# Reading the interface between a minibinder and a HIT domain protein

The target, a HIT domain-containing protein from Tremellomycetes: MALTALREMARLGRPSVLPPSTLLLETPTTIAVFDKYPKATYHVLVMPRLLPGMRDSDLDSLASLLRNSGARMVLDQLADAAAEVEEMVRDEMVKTTGVSWGVNMGFHAMPSMHHLHLHVISDDLHSPALKTKKHYNSFRPDLGFFISLREVRAWIDAGIGLDRAQTLPAKEALLRERLTCFKCGMPLANIPALKAHLEYEFAQEKGHLRR

The starting design, a 73-residue minibinder: SEEERMRRARSRLIAFVLGTPLLDAIDAGSSEAVVEGHLEMIRSRMAAGELPESDLLEVLPENTLQALKERRQ

Here is the predicted structure of the unmutated complex.
């Protein structure tokens, strides 16, 4: 997939021209699309559309956004759309399994695709497309590469958004951290062992949620 | 309408979430019983009016859609 594929979708004057296998939801200011290579049972990307008064370069990444005075407005628009996505996901979780489980909302510190996208991803991380240490470490909520929407909003509220934006490139090194379970801290030797362990953690959690 | 947009979005989510495991099972060469289990789950949501066939046409290959129709008897 081209590095600009997400931006091309976000620029569409009519997102409804996208196929239903790609487009989940649109608002006047955002679009939500299915991740083509989902890393969990549910994995949706929420993106800003063309916004008056903002350049494409302002929307390249989280760091680019944080340097723009419109950052809070864009984050609020993304949060509103993500809440609609989360509601649908949680309804579907209950209908298919009888329980609802963790859903994380966050940005990659250093995205591999151009154009800012908020990940709305279930924390089971069960997917045949999750194949590498880099894949897993990019969605670990405990590592610092996946930066929650809540944390980013807290940076802006505290007036430190610009300072935090400068720290984001260095976080790419976190993708090389050893494999540990984000729920219990157990070190794992390889991706197959990690995936088996995460399935165990999910089964234990699901049993408790049914109670 | 806003109601129609939300109905379409929920249908797209259902189609994606139910279709992906079915396609993964087919690609993995899973048994007929496993594949049929996935198909029956999809049929159940279609019968409940939650998943129109038109949304499945965008997600599933034609031979898989035919298999869904063959169990409608």
């Amino acid at each position: 997939m081209a590095l600009t594929a997400l931006r091309e979708m976000a620029r569409l004057g009519r997102p409804s021209v996208l196929p239903p296998s790609t487009l989940l939801l649109e608002t006047p200011t955002t679009i939500a699309v299915f991740d083509k290579y989902p890393k969990a049972t549910y994995h949706v990307l929420v993106m800003p559309r063309l916004l008056p008064g903002m350049r494409d370069s302002d929307l390249d990444s989280l760091a680019s956004l944080l340097r723009n005075s419109g950052a809070r407005m864009v984050l609020d628009q993304l949060a509103d759309a993500a809440a609609e996505v989360e509601e649908m996901v949680r309804d579907e979780m209950v209908k298919t399994t009888g329980v609802s489980w963790g859903v994380n909302m966050g940005f990659h510190a250093m995205p591999s695709m151009h154009h800012l996208h908020l990940h709305v991803i279930s924390d089971d991380l069960h997917s045949p497309a999750l194949k590498t240490k880099k894949h897993y470490n990019s969605f670990r909520p405990d590592l610092g590469f996946f930066i929650s929407l809540r944390e980013v909003r807290a940076w802006i509220d505290a007036g430190i958004g610009l300072d935090r934006a400068q720290t984001l490139p260095a976080k790419e090194a976190l993708l090389r951290e050893r494999l540990t379970c984000f729920k219990c801290g157990m070190p794992l030797a390889n991706i197959p062992a990690l995936k088996a362990h995460l399935e165990y953690e999910f089964a234990q959690e699901k049993g408790h949620l049914r109670r | 309408s806003e109601e129609e947009r939300m109905r379409r979005a929920r249908s797209r989510l259902i189609a994606f979430v139910l279709g992906t495991p079915l396609l993964d099972a087919i690609d993995a060469g899973s048994s007929e019983a496993v594949v049929e289990g996935h198909l029956e789950m999809i049929r159940s949501r279609m019968a409940a009016g939650e998943l129109p066939e038109s949304d499945l046409l965008e997600v599933l290959p034609e031979n898989t859609l035919q298999a869904l129709k063959e169990r409608r008897q």

On the target, the site combined a largely nonpolar patch, including L24, L25, F34 and Y42, with a helix bearing M88 and V89 among the charged E84, D91, E92 and K95. The binder laid its first helix across this surface, while its third helix approached the target loop at P20 and S21.

All structures and outcomes here were predicted by computer, and none was measured. Each variant was built on the current lead, the best design up to that point, and compared with it. Substitutions always refer to the binder.

## 1. R12M/R45D

R12M/R45D was expected to hurt badly. In the binder's first helix, R12 had rested against target P20, L23, L24 and F34 and hydrogen-bonded to the L24 backbone. Methionine, which cannot donate that bond, kept only P20. In the second helix, R45D replaced a salt bridge to target E92 with a meeting of like charges. Either change could explain the decline, and neither was kept.

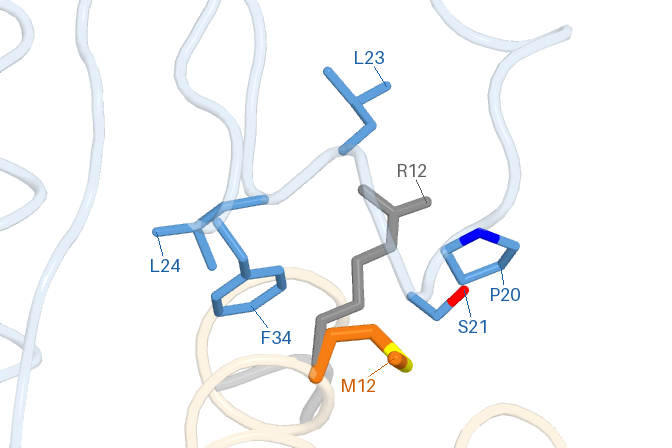
R12M near target P20, L23, L24 and F34, with the old side chain in gray, the new one in orange and target residues in blue. The close-ups each come from a single predicted structure, whose polar contacts are dashed; a bond that most other predictions lack is treated as absent in the text.

## 2. R5N/A9P

The next pair, R5N/A9P, was computed to be unfavorable. Binder R5 had donated a hydrogen bond to the backbone of target E26, whereas the shorter asparagine made no lasting contact. Proline kept alanine's contacts with target L24, L25 and M88, but binder M6 lost M88. Because proline lacks a backbone NH, it may have disturbed the first helix. The starting design remained the lead.

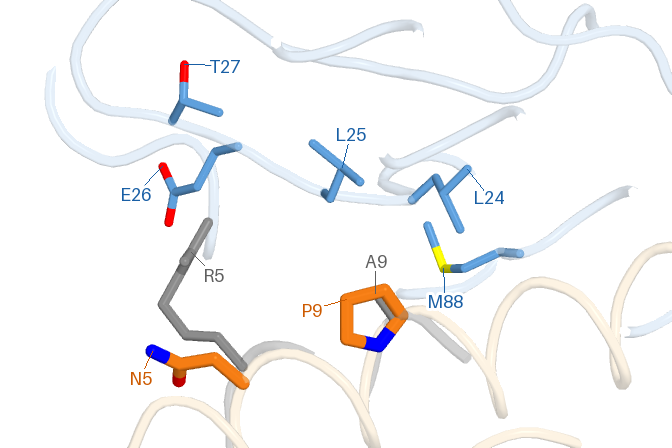
R5N and A9P beside target L24, L25, E26 and M88.

## 3. R5Y/F16H

With R5Y/F16H, the prediction hardly moved. Tyrosine preserved the hydrogen bond to the target's E26 backbone and laid its ring against L25. Farther along the helix, histidine kept phenylalanine's contact with target F34 but lost P38. Both substitutions may have been tolerated, or their effects may have cancelled. The lead was unchanged.

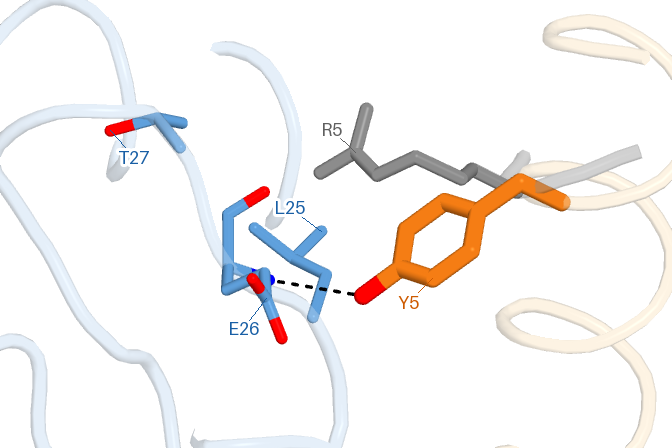
R5Y alongside target L25, E26 and T27.

## 4. R5K/F16P

R5K/F16P was computed to be strongly unfavorable and was dropped. The binder could no longer be placed reliably, so there were no new contacts to read. Lysine retained the charge of R5, making proline the likelier culprit: it removed the ring that had met target F34 and P38, and could also have kinked the helix.

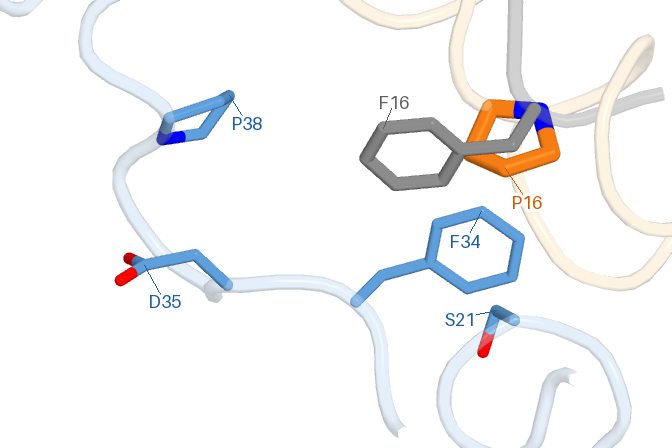
F16P with target S21, F34, D35 and P38.

## 5. R10F/I14R

Combining R10F with I14R was expected to hurt. Phenylalanine still touched target M88 and D91, but could not form arginine's salt bridge to D91. At binder position 14, where isoleucine had leaned on target E92, arginine gained a salt bridge to E92 but brought its positive charge close to K95. That repulsion, or a nonpolar ring beside an acid, may have outweighed the gain. The starting design stayed in front.

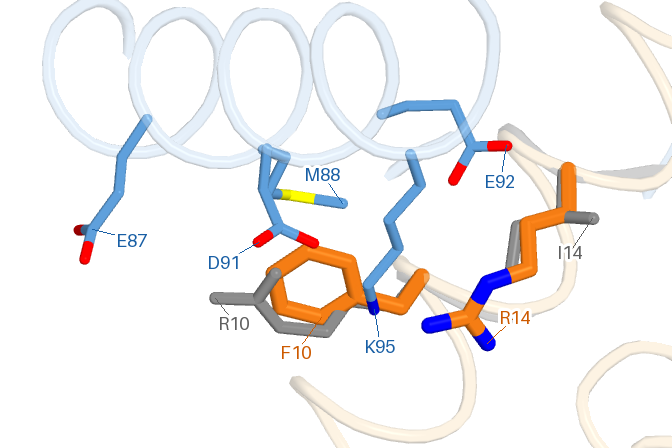
R10F and I14R facing target M88, D91, E92 and K95.

## 6. D55N/E58A

D55N/E58A, in the binder's third helix, was computed to be favorable. D55 had made no stable contact, but asparagine settled against target P20. Alanine kept the P20 contact of E58, added S21, and hydrogen-bonded to S21 through its own backbone. Shedding two negative charges and shortening a side chain plausibly let this helix sit closer to the uncharged loop, though the credit could not be divided. This variant became the current lead.

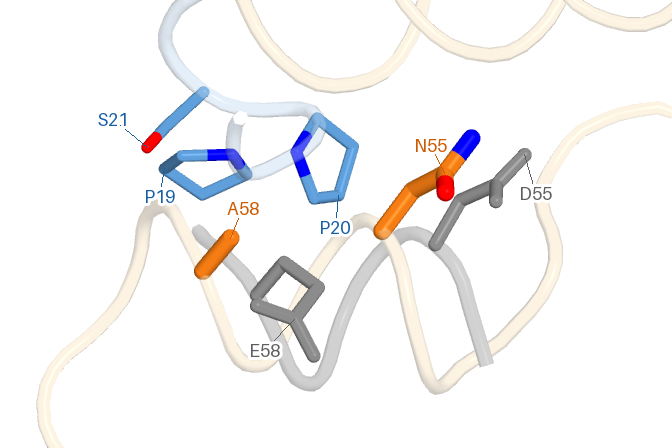
D55N and E58A next to target P19, P20 and S21.

## 7. M6F/A58L

Against the new lead, M6F/A58L was expected to hurt. In the first helix, phenylalanine kept methionine's contact with target M88 but traded E84 for E87. Leucine at binder position 58 still reached target P20, yet the packing and hydrogen bond with S21 disappeared, as did the contact between binder N55 and P20. Its bulk may have pushed the third helix off the loop. Both substitutions were discarded.

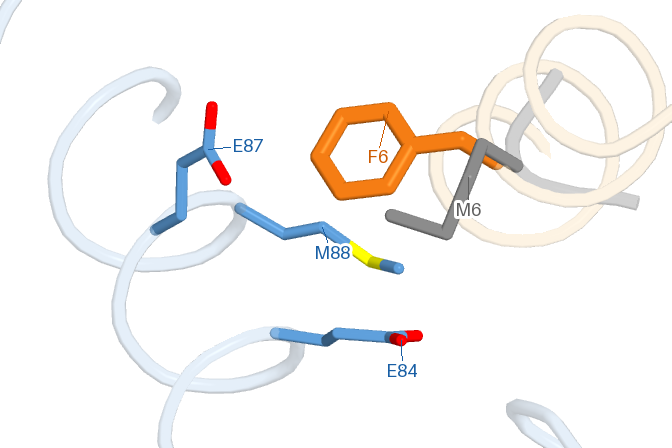
M6F among target E84, E87 and M88.

## 8. R5F/V17A

An unfavorable result was computed for R5F/V17A. In the current lead, binder R5 both hydrogen-bonded to the target's E26 backbone and formed a salt bridge with E84. Phenylalanine lay against L25 and E26 but made neither polar interaction. Alanine at binder position 17 still touched target Y42, with less surface to offer than valine. The contrast with tyrosine suggested that the hydrogen bond mattered, although V17A could also have been responsible. The lead held.

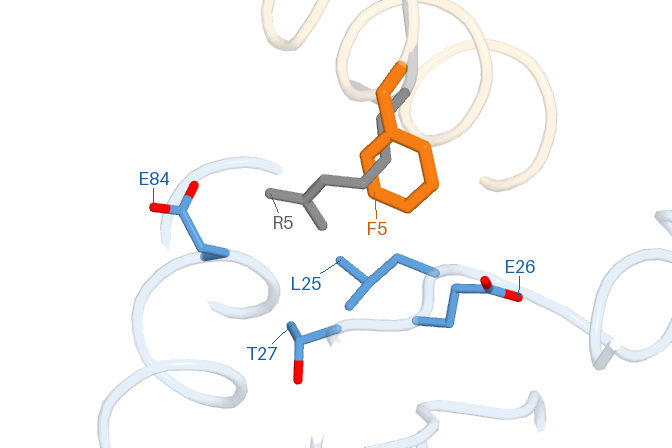
R5F near target L25, E26 and E84.

## 9. R12K/L13T

R12K/L13T was expected to hurt severely, and was set aside. No trustworthy bound arrangement emerged. Lysine kept the charge of R12 but lacked the flat guanidinium group that can both pack and donate hydrogen bonds. Threonine put a short, polar side chain where leucine had nestled among target Y42, M88 and V89. Together they probably undermined the center of the interface.

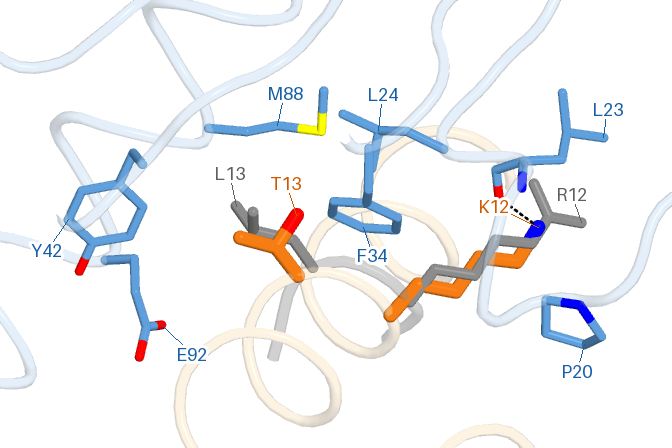
R12K and L13T with target P20, L23, L24, F34, Y42, M88 and E92.

## 10. R5H/D24E

R5H/D24E was computed to be roughly neutral. Histidine gave up the salt bridge to target E84, but packed against L25 and E26 and kept the bond to the E26 backbone. As with tyrosine, a ring able to donate a hydrogen bond seemed an adequate stand-in for arginine. Glutamate at binder position 24 touched target P128, just as aspartate had. The lead was retained.

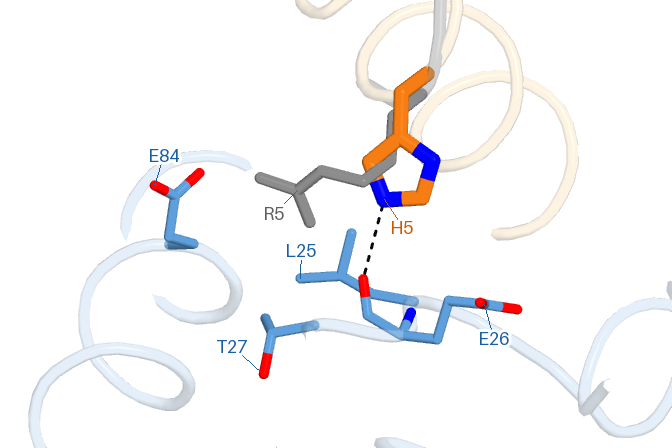
R5H beside target L25, E26 and E84.

## 11. A9Y/F16L

A large penalty was computed for A9Y/F16L. Binder A9 had fitted against target L24, L25 and M88. Tyrosine lost L24, though it found a hydrogen bond to the E26 backbone, and binder R12 shifted its own bond from the backbone of target L24 to that of L23. Leucine at position 16 kept target F34 but lost P38. Histidine had lost P38 too in a neutral variant, so crowding at position 9 seemed the likelier cause. Neither substitution went forward.

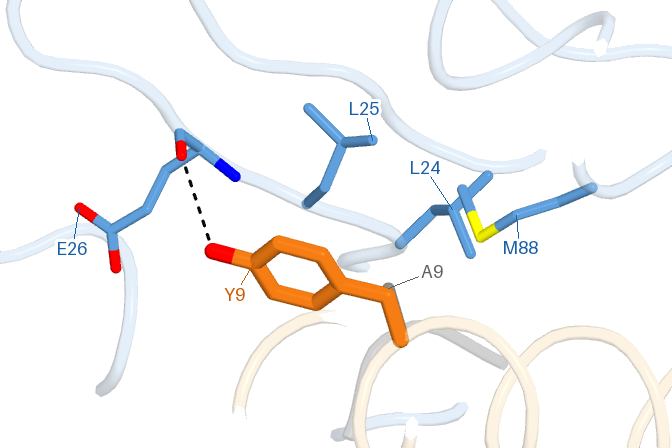
A9Y against target L24, L25, E26 and M88.

## 12. R10K/D24A

R10K/D24A was expected neither to help nor to hurt appreciably. Lysine stayed against target M88 but lost the salt bridge to D91, and alanine no longer reached target P128. Both interactions therefore looked dispensable, suggesting that the lost D91 bridge alone did not explain R10F/I14R. The current lead stood.

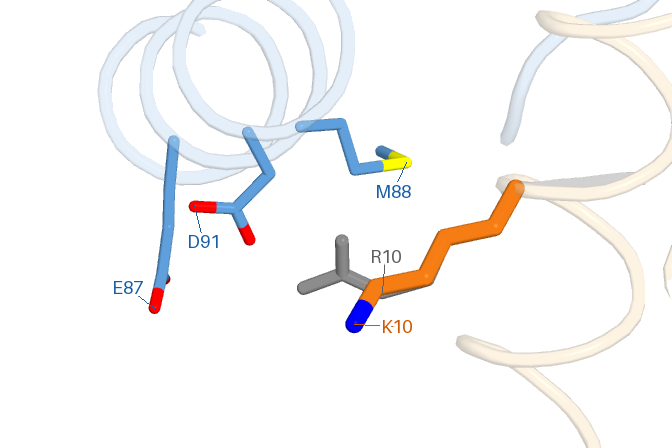
R10K near target E87, M88 and D91.

## 13. L13R/I14N

L13R/I14N was computed to be highly unfavorable and was rejected. The prediction gave no dependable placement of the binder. I14 had only grazed target E92, whereas L13 had sat among Y42, M88 and V89. The likeliest explanation was the cost of putting a charge in that nonpolar pocket, which echoed the variant containing L13T.

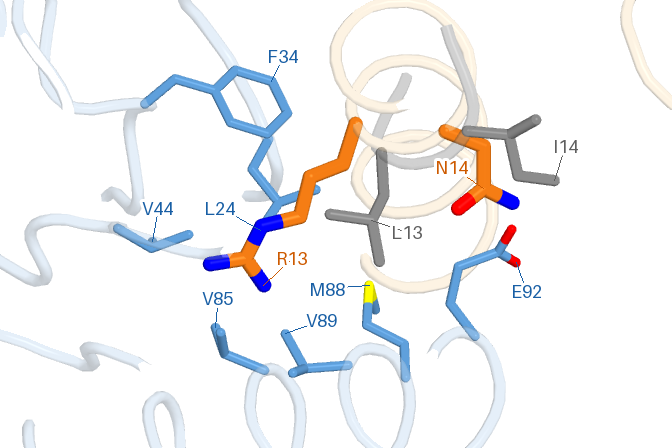
L13R and I14N, overlaid on the earlier design's pose, with target L24, F34, V44, V85, M88, V89 and E92.

## 14. L39Y/L57E

L39Y/L57E was expected to help. Neither position, in the binder's second and third helices respectively, made steady contact with the target before or after, so the contacts did not explain the gain. Replacing leucines with more polar residues might have suited the binder's own fold or surface. This variant took over as the current lead.

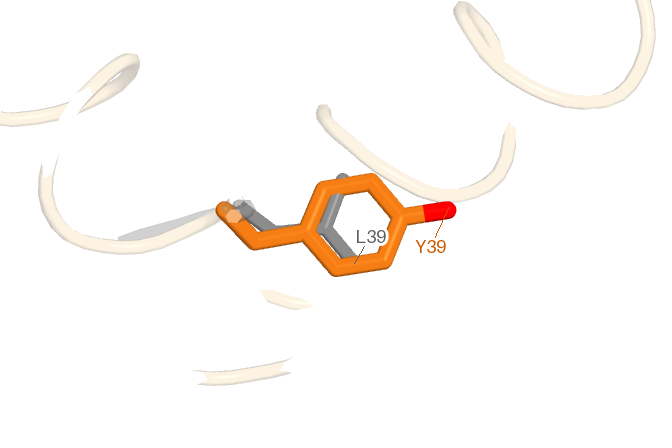
L39Y, with no target residue near enough to be drawn.

## 15. R8Q/D27A

Essentially no change was computed for R8Q/D27A. Both positions lay in the first helix, and neither the old nor the new side chains engaged the target consistently. That fitted the neutral result, and the pair was not carried forward.

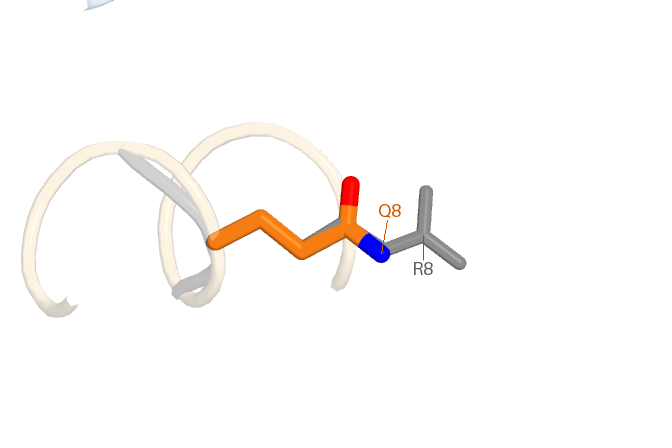
R8Q, with no target residue within drawing range.

## What this target asked of a binder

The best design was variant 14, which carried L39Y/D55N/L57E/E58A and was computed to be far more favorable than the start, with a confidently predicted interface.

Its sequence: SEEERMRRARSRLIAFVLGTPLLDAIDAGSSEAVVEGHYEMIRSRMAAGELPESNLEAVLPENTLQALKERRQ

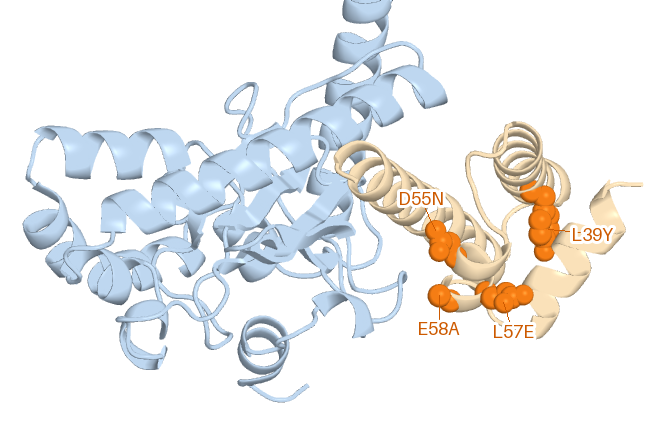
The final complex, with the target in pale blue, the binder in pale orange and side chains that differ from the start as orange spheres.

Because substitutions came in pairs, the lessons for individual positions remained inferences. The predictions favored an intact first helix with a small residue at binder position 9 against target L24, L25 and M88, arginine at 12 reaching the L24 backbone, and leucine at 13 among Y42, M88 and V89. Around that core, they favored a hydrogen-bond donor at 5 that could reach the target's E26 backbone, a ring at 16 against F34, and a positive charge at 45 near E92.

At the target's P20 loop, the predictions favored neutral, compact residues at binder positions 55 and 58. Positions 8, 24 and 27 appeared tolerant, as did lysine at 10. They argued against proline in the first helix, bulk at 9 or 58, polar or charged side chains at 13, and new charges placed beside like charges on target E92 or K95.